Mutating a helical minibinder against a YmaF family protein

The surface that this binder covers on its target, a YmaF family protein from the Terrabacteria group, consists of β-strands and their adjoining loops. It presents a patch of aliphatic and aromatic side chains, bordered by lysines and other polar residues. The binder, a 94-residue miniprotein, lays its first and fourth helices across it. All structures and binding changes described here are computational predictions, not experimental observations.

Target sequence: MKKKRPTIKKTRTGSTQAQRHVHEFEGSTKLAEEGADRHNHRFAGVTGQAIRAGASHVHEIDLERTDFLNHFHNLKKIRTGPAISVGNGKHVHFVTGQTTLSDGHVHKFNFATLIQAPLV

Starting binder sequence: SEELRDMILSTLQVLRELAREKGPESEEVFRRFRREIMRGLERGASLREMRRVVREALRRFREEGKAREFVNIMTNLFERMFEFMEANEEEENQ

Structure prediction before any mutation:
Amino acid sequence: MKKKRPTIKKTRTGSTQAQRHVHEFEGSTKLAEEGADRHNHRFAGVTGQAIRAGASHVHEIDLERTDFLNHFHNLKKIRTGPAISVGNGKHVHFVTGQTTLSDGHVHKFNFATLIQAPLV
Amino acid sequence: SEELRDMILSTLQVLRELAREKGPESEEVFRRFRREIMRGLERGASLREMRRVVREALRRFREEGKAREFVNIMTNLFERMFEFMEANEEEENQ
């Protein structure tokens, strides 16, 4: 397995900084735990820049924390689905996944991003 | 399910923004559509049932002829949403 090799990411200076677009998103996780501990979390954030994926693209989501209720979770390296056109050059992405482990549990989530916001 | 509800609500949020951009006719269609979808969610409709609810509502709006482009966008977006949700259900069952 070659994923643990530390790699310097400086082989392509300057060419990796082109801004494309990002998406805002918001949602709630699925409920977790039982009884009095049953709960979910709200979150909102912004995706990373577009990442080419075949004939389409995806985004990565790295959210540092959900809302706090005695604890919080992250969304770490979540990849979106491909772009879905909604006309007039606008698109969105569907997302599914689960949070990081916190307080002994995780939460699943499903949402659509908002429409892209161009960065010019 | 909660996952289905969350995805539908997020998708409706996108469509609300689009309806506002396209004008009052699209906003009226969106309000009526949202009302039907929310009633299905309140009944606890399954993924398959919600797909039927969405398809039937959009068929009626296509017959009315109002906001044609917006109705087509809603149709495509929801079909992609259901495909996405179905694919994830199959992976979880494997």
């Amino acid at each position: 397995m070659k994923k643990k090799r530390p790699t310097i990411k400086k082989t392509r200076t300057g060419s990796t900084q082109a801004q494309r677009h990002v998406h805002e998103f918001e949602g709630s996780t699925k409920l977790a735990e039982e009884g009095a501990d049953r709960h979910n979390h709200r979150f909102a954030g912004v995706t990373g820049q577009a990442i080419r994926a075949g004939a389409s693209h995806v985004h990565e989501i790295d959210l540092e924390r959900t809302d706090f209720l005695n604890h919080f979770h992250n969304l770490k390296k979540i990849r979106t689905g491909p772009a879905i056109s909604v006309g007039n050059g606008k698109h969105v992405h569907f997302v599914t996944g689960q949070t990081t482990l916190s307080d002994g549990h995780v939460h699943k989530f499903n949402f659509a991003t908002l429409i892209q916001a161009p960065l010019v | 399910s909660e996952e289905l509800r969350d995805m539908i609500l997020s998708t409706l949020q996108v469509l609300r923004e689009l309806a506002r951009e396209k004008g009052p006719e699209s906003e009226e269609v969106f309000r009526r559509f949202r009302r039907e979808i929310m009633r299905g969610l309140e009944r606890g409709a399954s993924l398959r049932e919600m797909r039927r609810v969405v398809r039937e509502a959009l068929r009626r709006f296509r017959e009315e002829g109002k906001a044609r482009e917006f109705v087509n966008i809603m149709t495509n977006l929801f079909e992609r949403m259901f495909e996405f949700m179905e694919a994830n259900e199959e992976e979880e069952n494997q």

Each variant adds mutations to the baseline, the best binder so far, and is compared with it. The starting design is the first baseline.

Computed against the baseline, Glu21Tyr + Glu92Trp is negative for binding. Glu21 in helix 1 forms a salt bridge with target Lys90, and Glu92 in helix 4 forms one with target Lys108. The aromatic replacements merely graze target Asn88 and Lys30, respectively, so the binder seems to trade charge pairing for very little packing.

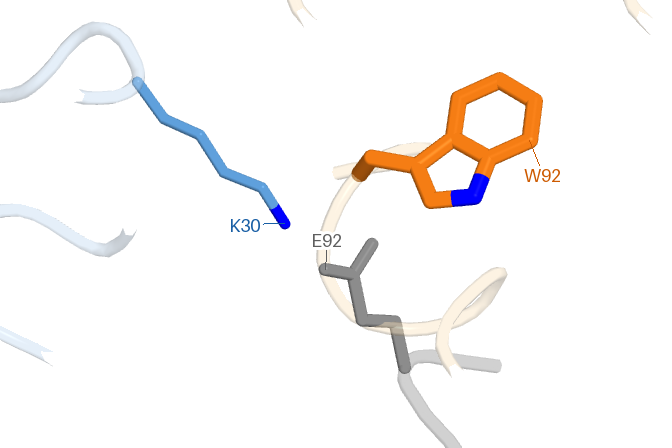
Glu92Trp near target Lys30, with the old binder laid onto the new pose, the old side chain gray, the new one orange and the target blue. Throughout, dashed lines are the polar contacts of just the one model drawn; the text follows the consensus of the predictions, so the two can differ.

The Ile73Leu + Arg80Val variant may well bind far less tightly than the baseline, by prediction. In helix 4, Ile73 rests on target Val86 and Arg80 on target Ile84. The variant cannot be placed reliably on the target, so disruption of this packing is only an inference.

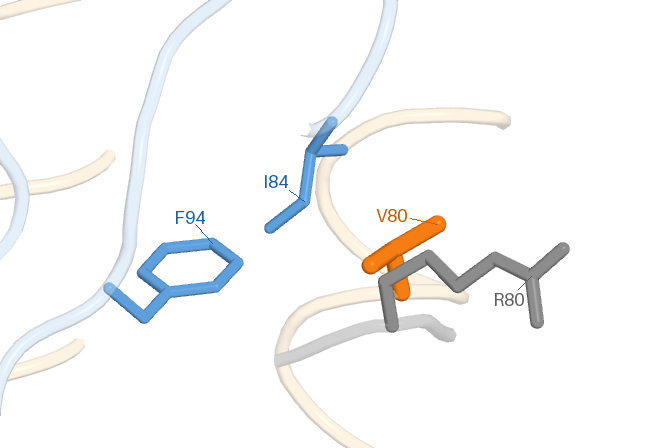
Arg80Val with target Ile84 and Phe94.

Consider Met7Ser + Leu77Ser, for which predicted affinity is greatly lowered. Met7 in helix 1 lies against target Phe94, Asn110 and Phe111, while Leu77 in helix 4 covers target Ile84, Val86 and Phe94. No dependable complex emerges for the variant. Serine is probably too small and polar to cover this hydrophobic center.

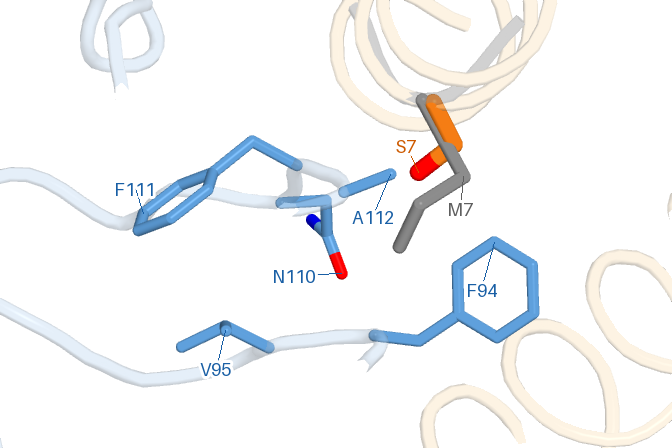
Met7Ser, laid onto the earlier design's pose, with target Phe94, Asn110 and Phe111.

The Glu3Gln + Val54Ala variant should, by computation, bind more tightly than the baseline. Glu3 in helix 1 pairs with target Lys30 and touches Asn110, whereas the neutral Gln3 lies against target Lys108 and hydrogen-bonds to Asn110. Position 54, in helix 3, makes no lasting target contact with either side chain. The two effects cannot be separated, and both mutations enter the baseline.

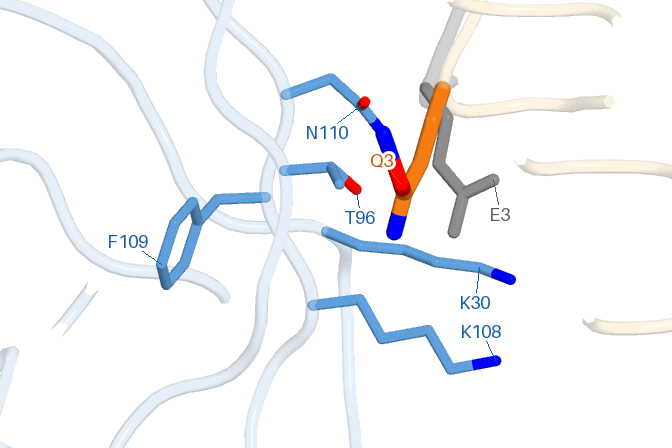
Glu3Gln with target Lys30, Lys108 and Asn110.

With Glu2Asp + Phe84Pro, the modelled binder appears to bind much less tightly. In the baseline, Glu2 touches target Lys30, and Phe84 spreads over target Phe94, Val95 and Thr96. The variant's placement is uncertain, but proline removes the aromatic ring and lacks the backbone NH that a helix needs, so it may also distort helix 4.

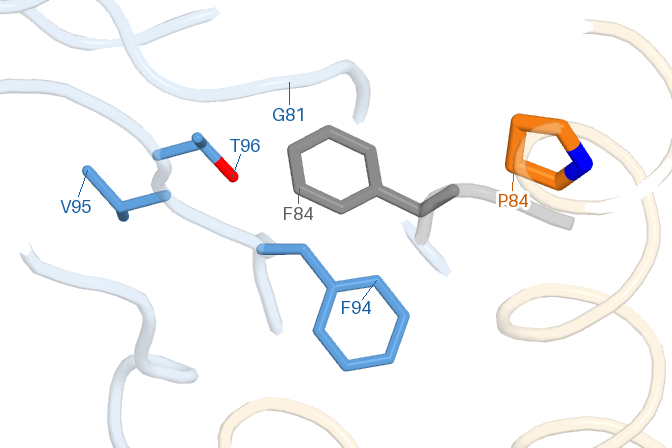
Phe84Pro with target Phe94, Val95 and Thr96.

The predicted binding of Val14His + Met85Thr falls far short of the baseline. Val14 in helix 1 sits on target Val92, but histidine instead meets target Ala112 and Leu114 and hydrogen-bonds to the Thr113 backbone. Thr85 loses the methionine's contact with target Asn110. Elsewhere, binder Asp6 gains polar contacts, while Met7 leaves target Phe111 and Leu18 leaves target Ile115. The larger histidine may be unseating helix 1.

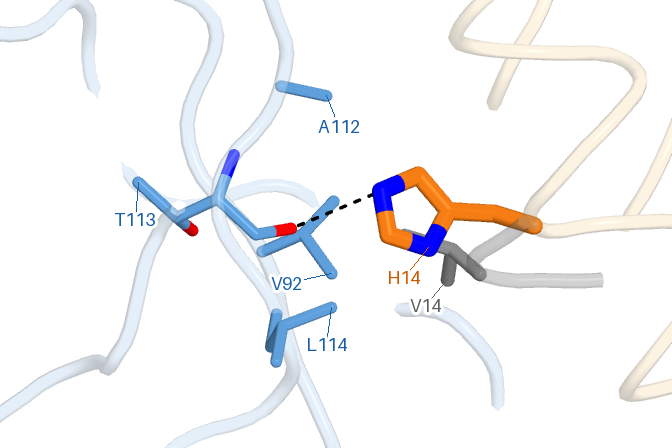
Val14His with target Val92, Ala112, Thr113 and Leu114.

Computed against the baseline, Asn76Phe + Leu77Ile is strongly negative for binding. Asn76 hydrogen-bonds to the backbone of target Ser85, whereas phenylalanine leans on target Ile84. Ile77 only skims the hydrophobic residues that leucine covers, suggesting that side-chain shape matters here as well as hydrophobicity.

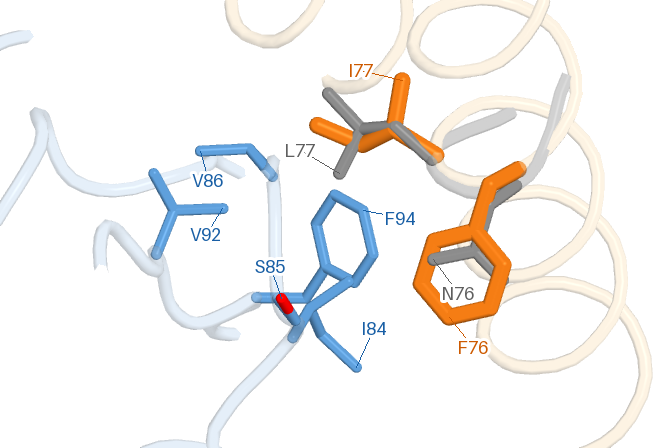
Asn76Phe + Leu77Ile with target Ile84, Ser85, Val86 and Phe94.

The Asp6Gln + Lys22Leu variant may well bind less tightly than the baseline, according to the model. Asp6 brushes target Ser28 and Asn110, and glutamine reaches the backbone of target Thr29 with a hydrogen bond. Leu22 gives up the lysine's faint contact with target Asn88. These contacts do not explain the decline.

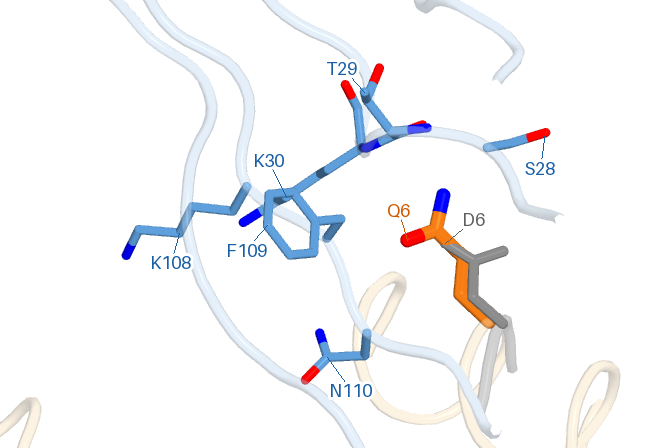
Asp6Gln with target Ser28, Thr29, Lys30 and Asn110.

Consider Glu69Ser + Met85Asn, which raises predicted affinity above the baseline. Ser69 loses a marginal contact with target Asn88, and Asn85 only grazes target Asn110, against which methionine packs. Binder Asn76 also loses its bond to target Ser85. However, hydrogen bonds involving backbone atoms now link Glu2 and Gln3 to target Lys30, and Gln3 to target Asn110. A smaller residue at position 85 may let the start of helix 1 settle there. Both mutations are carried forward.

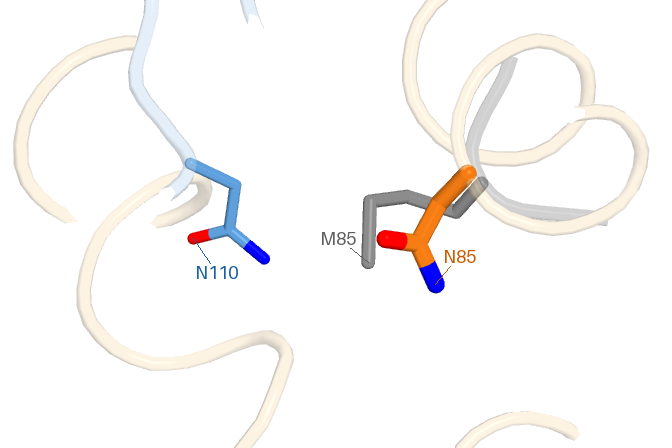
Met85Asn with target Asn110.

The Ile73Leu + Glu92Asp variant is expected to bind far less tightly than the baseline. The shorter Asp92 loses the salt bridge to target Lys108, while Leu73 still meets target Val86. Both variants containing Leu73 fare very poorly, which casts suspicion on it, although its contacts show no reason.

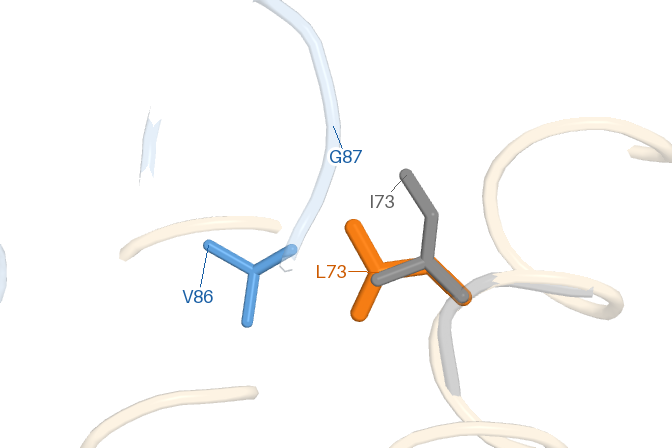
Ile73Leu with target Val86 and Gly87.

With Lys22Leu + Glu92Gly, the modelled binder appears to bind about as tightly, and the baseline is unchanged. Position 22 still brushes target Asn88, and glycine abandons the salt bridge to target Lys108. That bridge therefore looks dispensable. By inference, the earlier losses involving positions 22 and 92 may owe more to the accompanying Glu21Tyr, Asp6Gln and Ile73Leu.

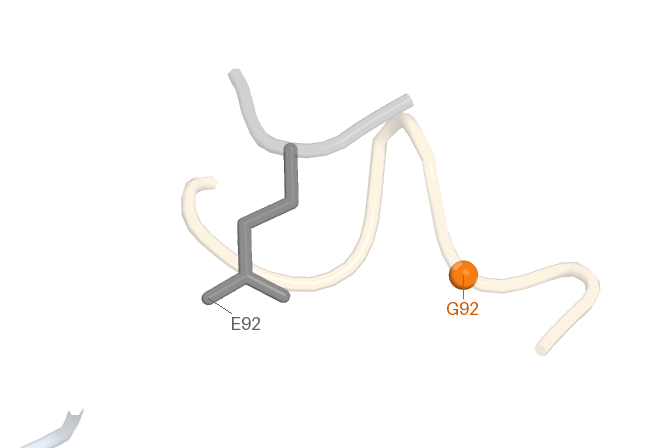
Glu92Gly, with the old binder laid onto the new pose and no target residue near enough to draw.

In predicted binding, Lys22Gln + Met81Phe greatly underperforms the baseline. Gln22 loses the light touch on target Asn88. Phe81 in helix 4 contacts target Phe94, as methionine does, but the backbone hydrogen bonds at binder positions 2 and 3 disappear. A rigid ring may fit less readily than a flexible chain and so shift the binder.

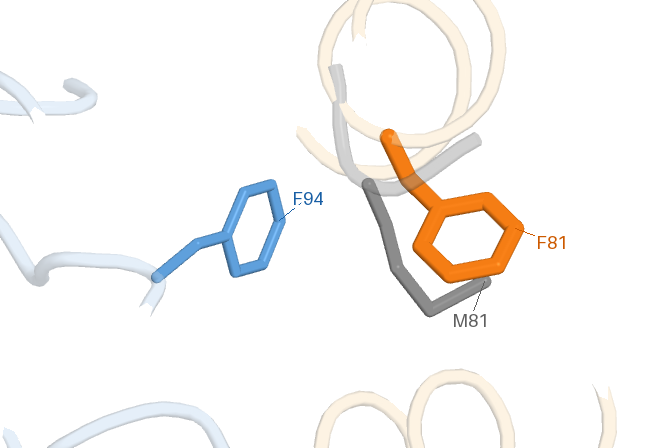
Met81Phe with target Phe94.

Computed against the baseline, Met81Arg + Asn88Tyr is strongly negative for binding. Met81 rests on target Phe94 and binder Asn88 on target Thr96, and the variant has no trustworthy bound arrangement. Placing a charge against the hydrophobic patch is a plausible cause, though the bulky tyrosine may contribute.

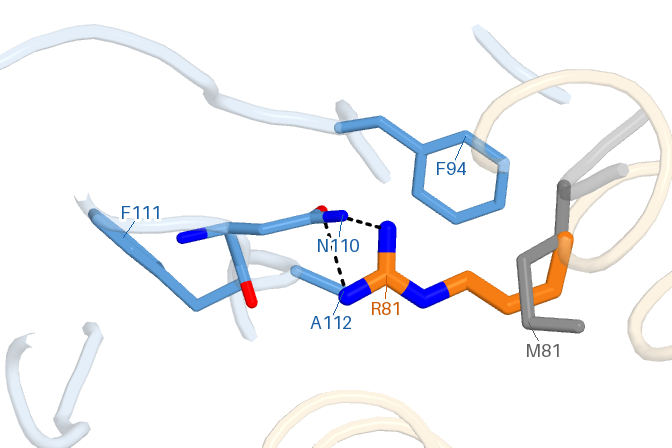
Met81Arg with target Phe94, Asn110, Phe111 and Ala112.

The Glu63Ala + Arg80Ala variant may well bind much less tightly than the baseline, by prediction. Position 63 in helix 3 has no persistent target contact before or after. Ala80 still touches target Ile84, but the backbone hydrogen bonds at binder positions 2 and 3 are lost. Together with the Val80 variant, this suggests that arginine's long side chain helps to seat the binder.

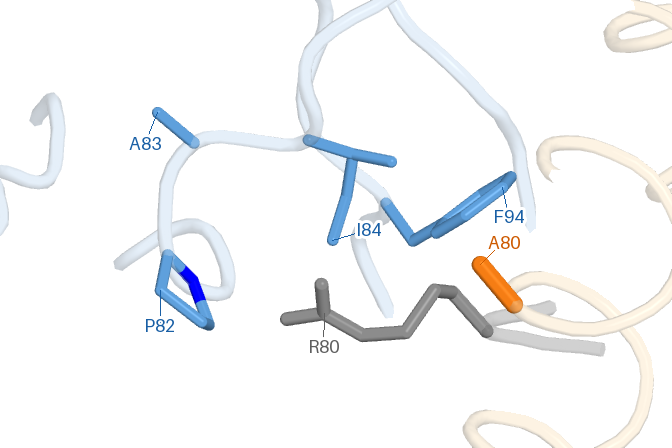
Arg80Ala with target Pro82, Ala83, Ile84 and Phe94.

Consider Gln3Glu + Asn88Ile, which leaves predicted affinity about level and is not carried forward. Glu3 rests against target Lys30 without the backbone hydrogen bonds of Gln3, and Glu2 loses its bond too. A new bond between the backbones of binder Met7 and target Asn110 may compensate. Ile88 keeps the asparagine's contact with target Thr96, so that site seems to accept polar or nonpolar side chains.

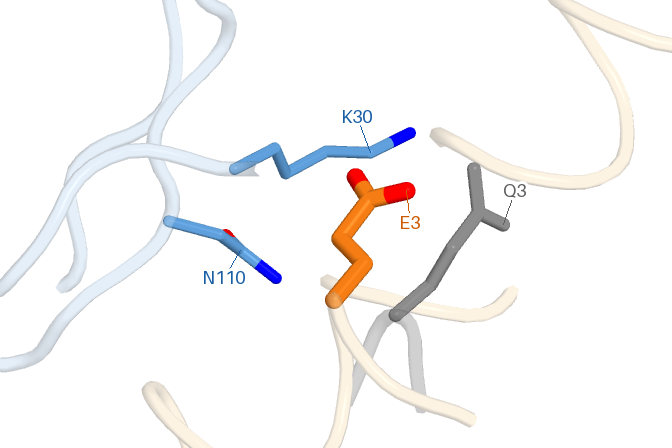
Gln3Glu with target Lys30 and Asn110.

The Gln3Asp + Ile73Trp variant should, by computation, bind far less tightly than the baseline. In place of the glutamine's backbone bonds, Asp3 forms a salt bridge with target Lys30 and a hydrogen bond with target Asn110. Trp73 extends beyond target Val86 to Ser85 and Gly87, and binder Asn76 regains its bond to target Ser85. These added contacts do not account for the loss, though tryptophan may be too bulky for the site.

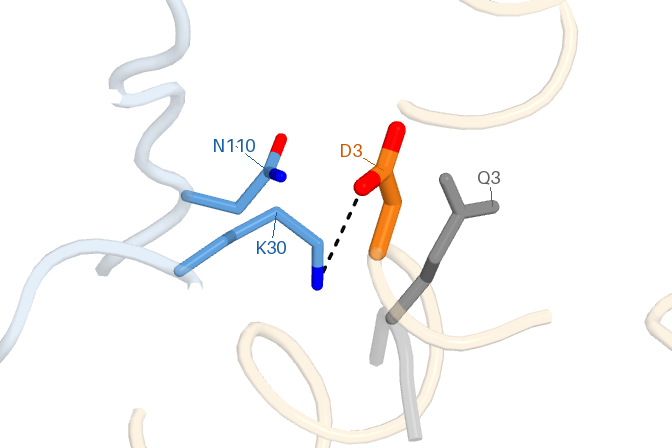
Gln3Asp with target Lys30 and Asn110.

With Gln3Glu + Ser69Glu, the modelled binder appears to bind more tightly, and both mutations enter the baseline. Here Glu3 keeps the backbone hydrogen bonds to target Lys30 and Asn110, although Glu2 loses its own. Glu69 grazes target Asn88, where serine has no stable contact. The contacts explain little, but added negative charge may suit the lysines around the site.

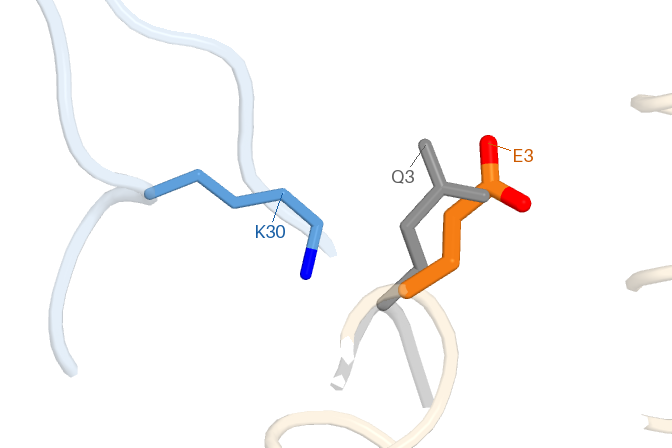
Gln3Glu with target Lys30.

This variant ranks best overall and is predicted to bind far more tightly than the start. Because positions 3 and 69 have returned to glutamate, it differs from the start only by Val54Ala + Met85Asn, and no variant tests either mutation alone.

Final binder sequence: SEELRDMILSTLQVLRELAREKGPESEEVFRRFRREIMRGLERGASLREMRRVAREALRRFREEGKAREFVNIMTNLFERMFEFNEANEEEENQ

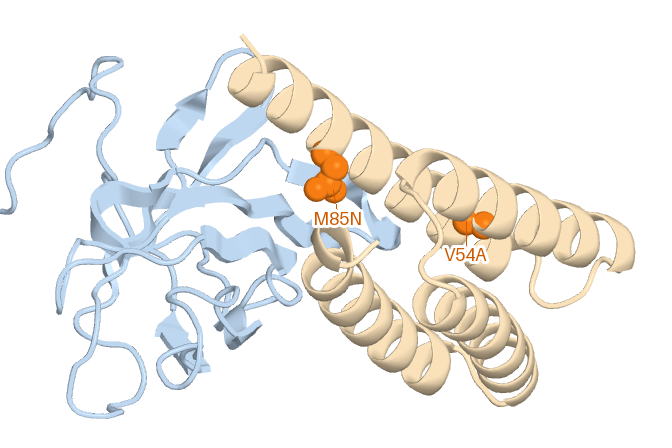
The final complex, with the target pale blue, the binder pale orange and the side chains that differ from the start as orange spheres.

The predictions favor a binder that covers target Phe94 and its hydrophobic neighbors with closely fitting side chains: Met7, Val14 and Leu18 from helix 1, and Ile73, Leu77, Met81 and Phe84 from helix 4, with the long Arg80 over target Ile84. At the rim they favor polar residues. In the final complex, Glu3 and Asp6 engage target Lys30, Ser10 bonds to the backbone of target Ala112, Gln13 bonds to target Glu26, and Glu21 pairs with target Lys90. Asn85 together with Ala54 is preferred, while binder positions 22, 88 and 92 tolerate some change.

Since the mutations come in pairs, the cautions are inferences. The predictions disfavor serine at binder positions 7 and 77, a charge or ring at 81, proline at 84, bulky residues at 14 and 73, and short ones at 80. Even exchanging leucine and isoleucine at 73 or 77 accompanies a large predicted loss, so this surface appears to ask for particular hydrophobic shapes.